# Fitting a nanobody to a bacterial thioredoxin family protein

The target is a bacterial thioredoxin family protein, or possibly one domain of it: MVENEGNSKARESIKSVKVLGLGCSRCKQLENVTRRAIEQLGLDVDFEHVSDPAKISSYGVMSMPALVIDGKVVSYGKVLKTEEVVELLKNLNQ

The starting binder is a nanobody of 121 residues: QVQLQESGGGLVQAGGSLRLSCTYSGQDVKILAVGWFRQAPGKERETVATIYLDDGVTQYADAVKGRFTISRDNAKDTVYLEMNSLKPEDTAVYYCASESITSGGIVYANWGQGTQVTVSS

Predicted structure:
Amino acid sequence: MVENEGNSKARESIKSVKVLGLGCSRCKQLENVTRRAIEQLGLDVDFEHVSDPAKISSYGVMSMPALVIDGKVVSYGKVLKTEEVVELLKNLNQ
Amino acid sequence: QVQLQESGGGLVQAGGSLRLSCTYSGQDVKILAVGWFRQAPGKERETVATIYLDDGVTQYADAVKGRFTISRDNAKDTVYLEMNSLKPEDTAVYYCASESITSGGIVYANWGQGTQVTVSS
Repeated sequence: MVENEGNSKARESIKSVKVLGLGCSRCKQLENVTRRAIEQLGLDVDFEHVSDPAKISSYGVMSMPALVIDGKVVSYGKVLKTEEVVELLKNLNQ
Repeated sequence: QVQLQESGGGLVQAGGSLRLSCTYSGQDVKILAVGWFRQAPGKERETVATIYLDDGVTQYADAVKGRFTISRDNAKDTVYLEMNSLKPEDTAVYYCASESITSGGIVYANWGQGTQVTVSS
């Protein structure tokens, strides 16, 4: 039994997942696969599809759709498969 | 660092057209995409259109679909925004920006200085 020593951040769970996109079919597809991945893992996160051009601009992202986890852009300009999003979420939730 | 210069702005009547140009240059970095953004007085800057430089895939904000066209000329290191059927609500400072990646995999954006577009009613 090994404990993480003295770090309140060591096991912080994911709180926010966003898909950025201007409303294209690939943006909707990434939204769908991301929702499925969240459901498969049983995560309790705030999910949002951000399509407001001003909000998207604030992230500085041009390669859409993009995936943002807890404020960090983790994927640019592609539609991931559900399994790939599951792996991303598992790796970041550790 | 990537340098971007916008040109082609000006005053135009409603229903008219303008073509904006964005010429980019820079150090040994890979530019992935270029985007056009706009900011009207008192409003937040918003995404207008983006284009990937390698395959030419484009995306547009709903407000400009069917009226604006983003395109690229990789030989001239230039991205264009053709704006047709212009409306007074298109009045803004238009900025281009590049999305670049360093050899270390860091993605960042560089911004131009902006060009004014004014559409009179």

Numbering runs sequentially along each chain, without an antibody scheme. Every structure and outcome here is computed rather than measured.

The site centres on a target loop containing M62, S63 and M64. The starting nanobody surrounds M62 with A33, F37, T50, A97 and E99. Its framework also meets the target helix carrying P53, A54 and S57, while its CDR3 loop reaches target Y76 on a strand.

Each step mutates the best design so far, called the reference, and is compared with it.

## CDR3 near target Y76

Q: What does G to Y at position 105 do?

A: The modelled interaction gets much weaker. Binder G105, in CDR3, has no lasting contact with the target, yet with tyrosine there the nanobody has no reliable placement. Glycine allows backbone angles that other residues resist, so the loop may need it for its shape. G105 stays.

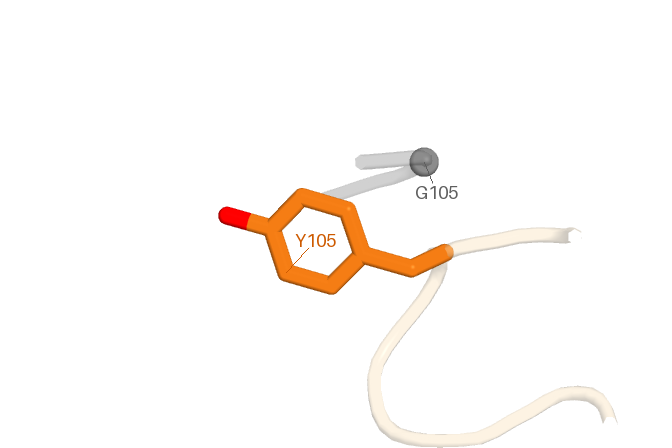
G to Y at binder position 105, with no target residue near enough to draw; close-ups show old side chains in gray, new ones in orange and target residues in blue. Dashes in these pictures mark polar contacts in a single prediction; some don't hold up in repeat predictions, and the text doesn't count them.

Q: How about V to A at position 107?

A: The modelled interaction is about the same. Binder V107 rests against target Y76. Alanine keeps that contact and adds a backbone hydrogen bond to Y76, while framework R45 gains a hydrogen bond to target S57. These additions bring no clear benefit, and the reference keeps valine.

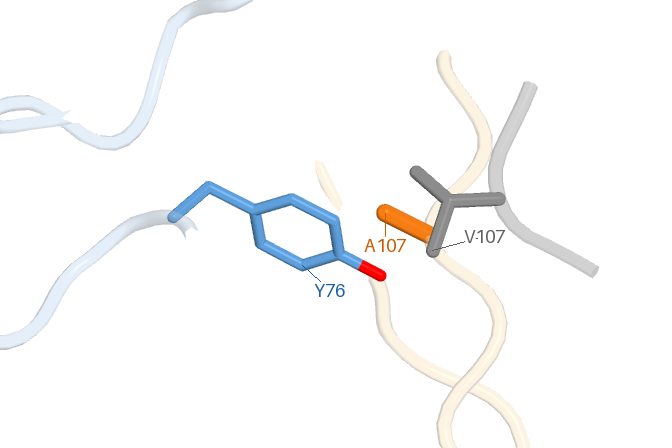
V to A at binder position 107, beside target Y76.

Q: Does I to V at position 106 matter?

A: It leaves the modelled interaction essentially unchanged. Neither residue at this CDR3 position makes persistent contact with the target, so trimming one carbon plausibly costs little. The mutation is not kept.

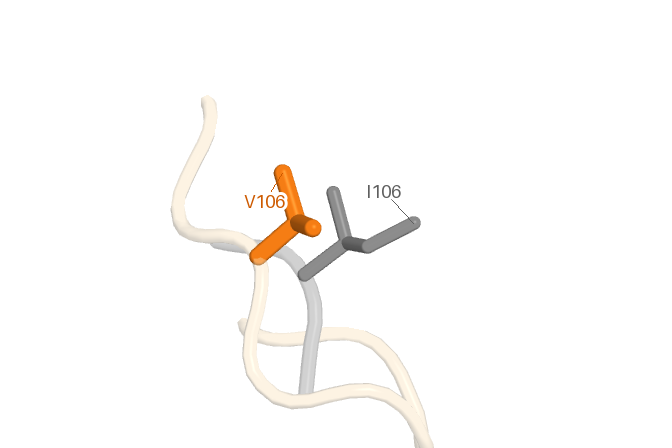
I to V at binder position 106, with no target residue close enough to show.

## CDR2 against target S63

Q: What happens with Y to L at position 52?

A: The modelled interaction becomes much stronger. Binder Y52 lies against target S63, and leucine touches both S63 and G77. Elsewhere, binder A33 now reaches S63 and R45 hydrogen-bonds to target S57. Binder T50 gains contact with target M64 but loses its hydrogen bond to the M62 backbone.

Leucine is smaller than tyrosine and still hydrophobic, so it may let the nanobody settle more closely onto this loop. This design becomes the reference.

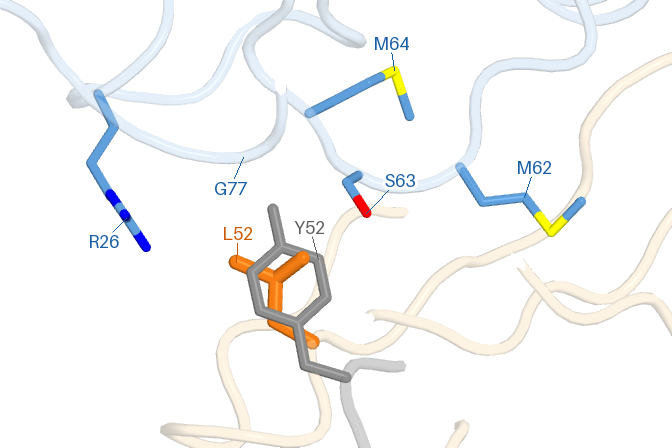
Y to L at binder position 52, with target R26, M62, S63, M64 and G77.

## CDR3 and position 59 of CDR2

Q: With L52 in place, what does V to A at position 107 do?

A: Again the modelled interaction hardly moves. Alanine touches target Y76 as valine does, although a salt bridge that the reference makes between binder D55 and target R26 disappears. Valine's extra bulk seems to matter little, and the reference is unchanged.

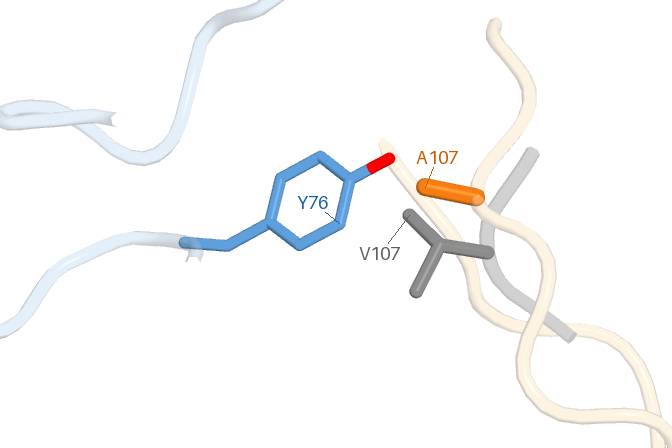
V to A at binder position 107, next to target Y76.

Q: And G to Y at position 105 on this reference?

A: The result is a much weaker modelled interaction. G105 still makes no regular target contact, and the tyrosine variant again lacks a dependable binding position. The repeat suggests a problem within CDR3 itself, though the contacts cannot show it. Glycine remains.

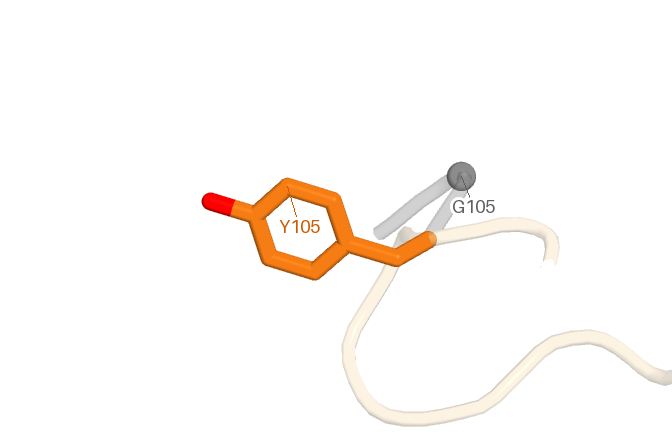
G to Y at binder position 105, laid onto the earlier design's pose, with no target residue in drawing range.

Q: What follows from Q to F at position 59?

A: The modelled interaction weakens sharply. In the reference, binder Q59 lies against target L22, C24 and M64 and hydrogen-bonds to the backbones of L22 and M64. With phenylalanine, the complex cannot be modelled with confidence. A broad, rigid ring may not fit where the slender glutamine does. Q59 is retained.

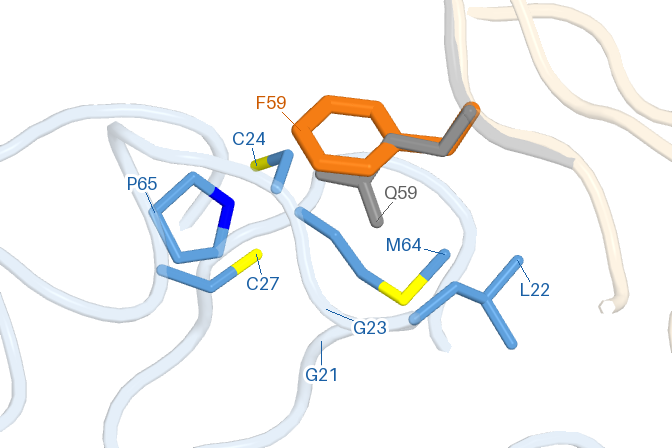
Q to F at binder position 59, laid onto the earlier design's pose, among target G21, L22, G23, C24, C27, M64 and P65.

Q: What about V to P at position 107?

A: Proline makes the modelled interaction much weaker. Valine sits against target Y76, whereas the proline variant finds no convincing placement. Since alanine is tolerated, the backbone is a likelier cause than side-chain size: proline restricts its angles and removes its amide hydrogen. V107 stays.

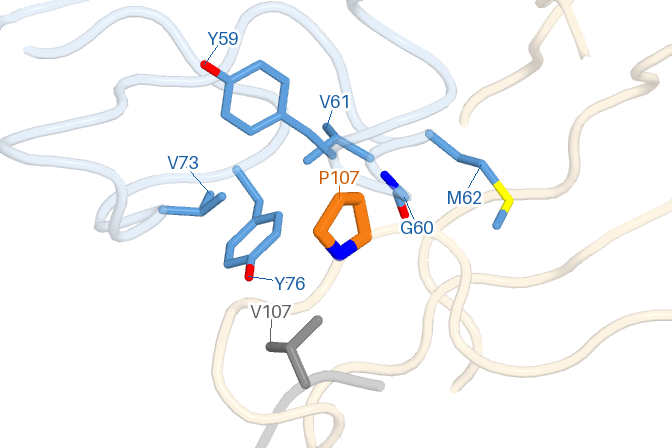
V to P at binder position 107, laid onto the earlier design's pose, with target Y59, G60, V61, M62, V73 and Y76.

## The edge of target M62

Q: How does S to F at position 98 fare?

A: The modelled interaction gets stronger. Serine and phenylalanine alike only graze target M62, so the contacts do not explain the gain. The ring might support CDR3 from within the nanobody, but that is conjecture. F98 joins L52 in the reference.

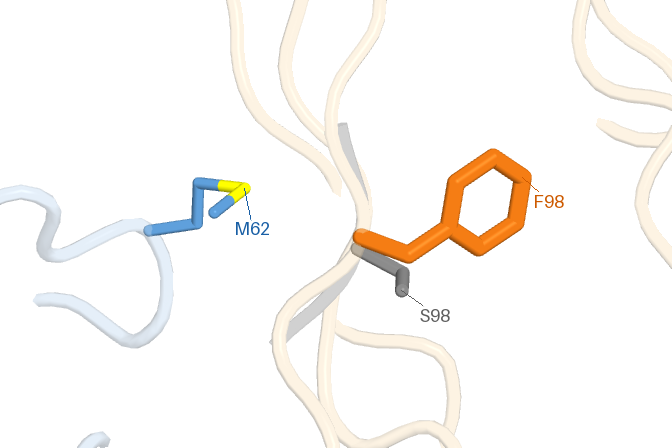
S to F at binder position 98, near target M62.

Q: What does F to D at position 98 do?

A: Here the modelled interaction gets weaker. Aspartate has the same marginal contact with target M62, so again the contacts offer no explanation. Phenylalanine outperforms both small polar residues tried, which suggests that bulk or hydrophobic character helps. The reference keeps F98.

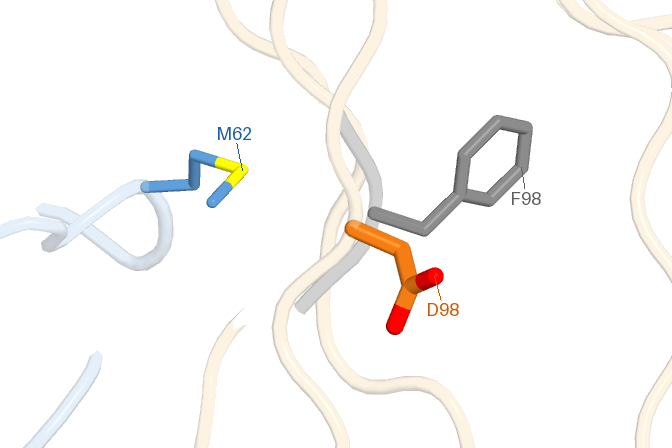
F to D at binder position 98, with target M62.

## CDR2 along target L22 to C27

Q: What is the effect of Q to T at position 59?

A: A large loss in the modelled interaction follows. Threonine still touches target L22 and C24, but loses glutamine's contact with M64 and its hydrogen bonds to the target backbone. Binder A33 also loses target S63, and R45 no longer bonds to target S57. The short, branched side chain probably cannot span the gap between the L22 and M64 loops. Glutamine stays.

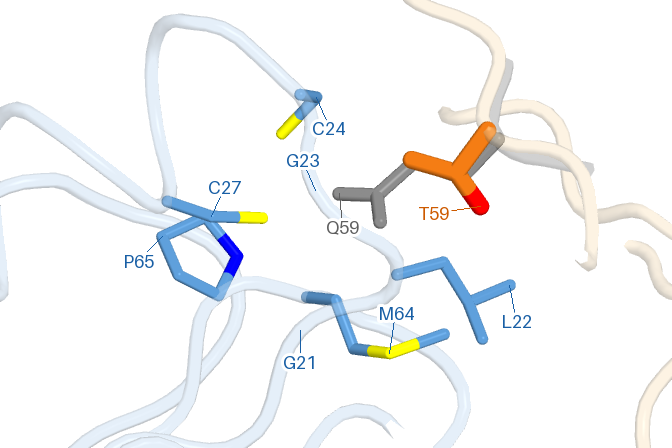
Q to T at binder position 59, among target G21, L22, G23, C24, C27, M64 and P65.

Q: What happens with V to Y at position 57?

A: The modelled interaction strengthens. Binder V57 touches only target R26. Tyrosine lies against both C24 and R26, and hydrogen-bonds to S25 and the R26 backbone. A flat ring can cover more of this helix end than valine can, which may account for the gain. Y57 is carried forward with L52 and F98.

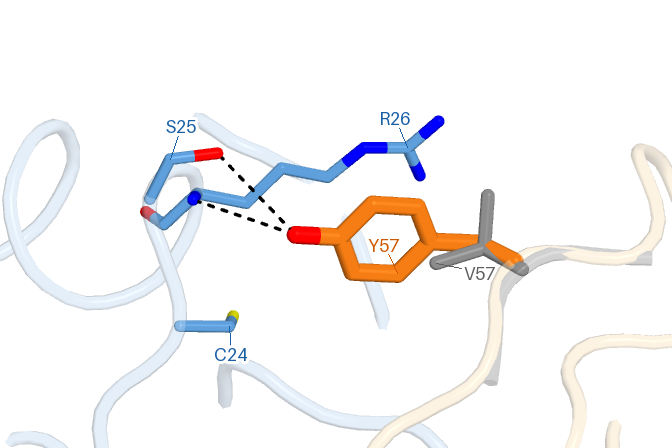
V to Y at binder position 57, facing target C24, S25 and R26.

Q: And Y to S at position 57?

A: With serine, the modelled interaction is much weaker. It makes a hydrogen bond to target R26, but tyrosine's packing against C24 and R26 is gone, as is the bond to S25. A hydroxyl on a short side chain appears to be a poor substitute for that surface. Y57 remains.

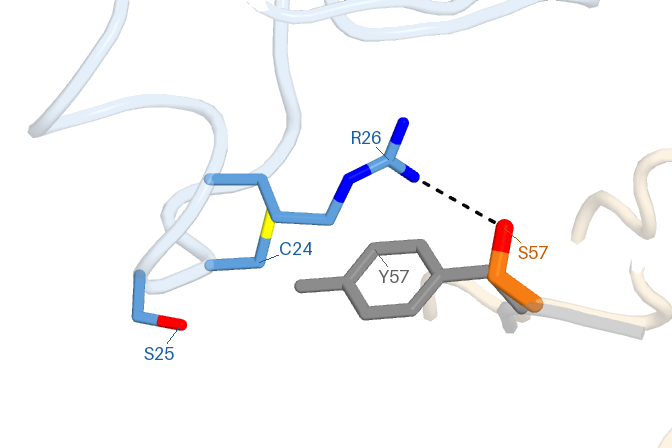
Y to S at binder position 57, facing target C24, S25 and R26.

Q: Does Q to M at position 59 make a difference?

A: The modelled interaction holds about level. Methionine gives up glutamine's hydrogen bonds to the target backbone, but keeps contact with L22, C24 and M64 and adds C27. Extra packing may offset the lost bonds. Unlike phenylalanine and threonine, these residues are both long, unbranched and flexible, which looks like the real requirement. The reference keeps Q59.

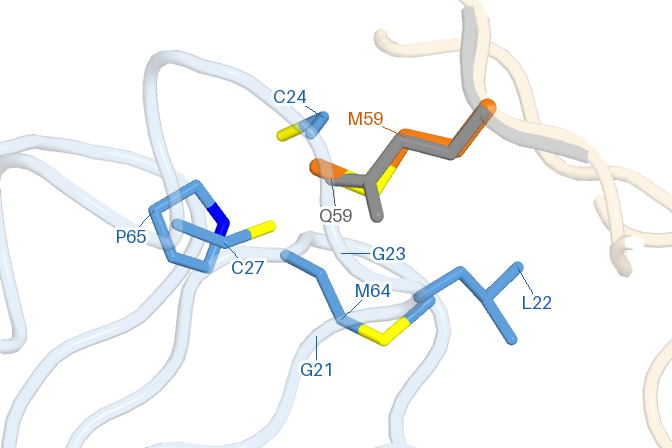
Q to M at binder position 59, among target G21, L22, G23, C24, C27, M64 and P65.

## CDR1 against target M62 and S63

Q: What does A to D at position 33 do?

A: The modelled interaction falls off steeply. Binder A33 sets its methyl group against target M62 and S63, and with aspartate no trustworthy complex emerges. A larger, charged group probably suffers both from crowding and from burial beside methionine, though this step cannot separate those effects. Alanine stays.

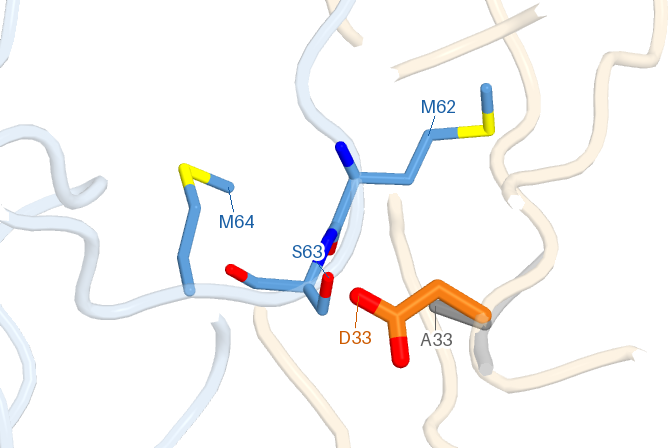
A to D at binder position 33, laid onto the earlier design's pose, with target M62, S63 and M64.

## Contacts with target R26 and Y76

Q: How does Y to F at position 57 compare?

A: There is little change in the modelled interaction. Phenylalanine keeps the packing against target C24 and R26 while losing the hydrogen bonds to S25 and the R26 backbone. Together with the valine and serine results, this points to the ring as the main contributor. The reference retains tyrosine.

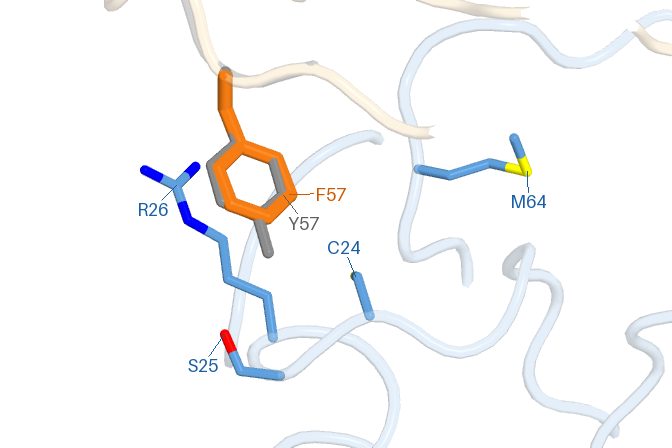
Y to F at binder position 57, with target C24, S25, R26 and M64.

Q: What about V to I at position 107?

A: The modelled interaction stays much as it is. Isoleucine leans on target Y76 just as valine does, and its extra carbon finds no new partner. This contact seems indifferent to modest changes in size, and V107 stays.

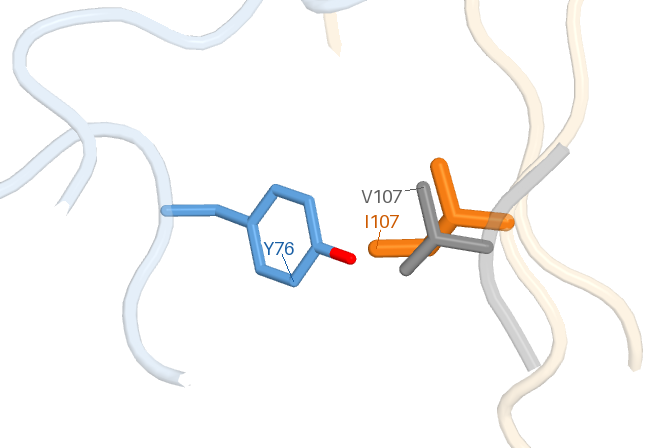
V to I at binder position 107, beside target Y76.

## What this target wants

The best design carries Y to L at position 52, S to F at position 98 and V to Y at position 57. Its modelled interaction is much stronger than the starting nanobody's, and its interface is predicted with confidence.

Its sequence is: QVQLQESGGGLVQAGGSLRLSCTYSGQDVKILAVGWFRQAPGKERETVATILLDDGYTQYADAVKGRFTISRDNAKDTVYLEMNSLKPEDTAVYYCAFESITSGGIVYANWGQGTQVTVSS

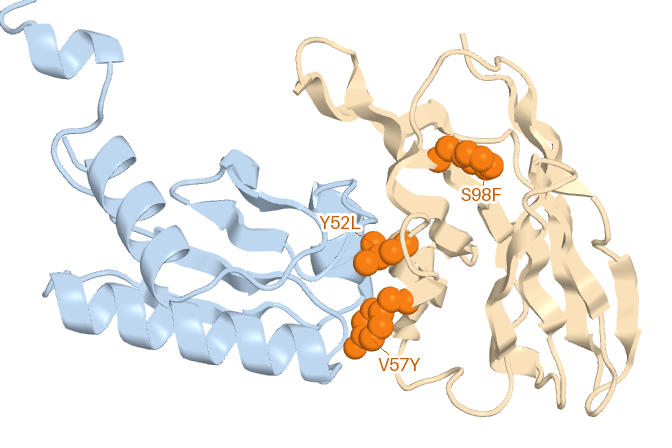
The whole final complex, with the target in pale blue, the binder in pale orange and side chains that differ from the start as orange spheres.

The predictions favor a close fit around target M62 to M64, supplied by binder A33, F37, T50, L52, A97 and E99, with E99 hydrogen-bonding to the loop. Framework R45, E46, T47 and A61 hold the target helix from P53 to S57, and binder D55 forms a salt bridge with target R26. Of these positions, only 33 and 52 are varied here: alanine is preferred to aspartate at 33, and leucine to tyrosine at 52.

Toward target L22 to C27, the predictions favor an aromatic ring at binder position 57, either tyrosine or phenylalanine. Position 59 does best with a long, flexible side chain that reaches target M64, either glutamine or methionine. In CDR3, phenylalanine is preferred at 98 for reasons the contacts leave open, while alanine, valine and isoleucine all serve at 107.

The choices predicted to weaken binding, and so to avoid, are aspartate at 33 or 98, serine at 57, phenylalanine or threonine at 59, proline at 107, and tyrosine in place of glycine at 105.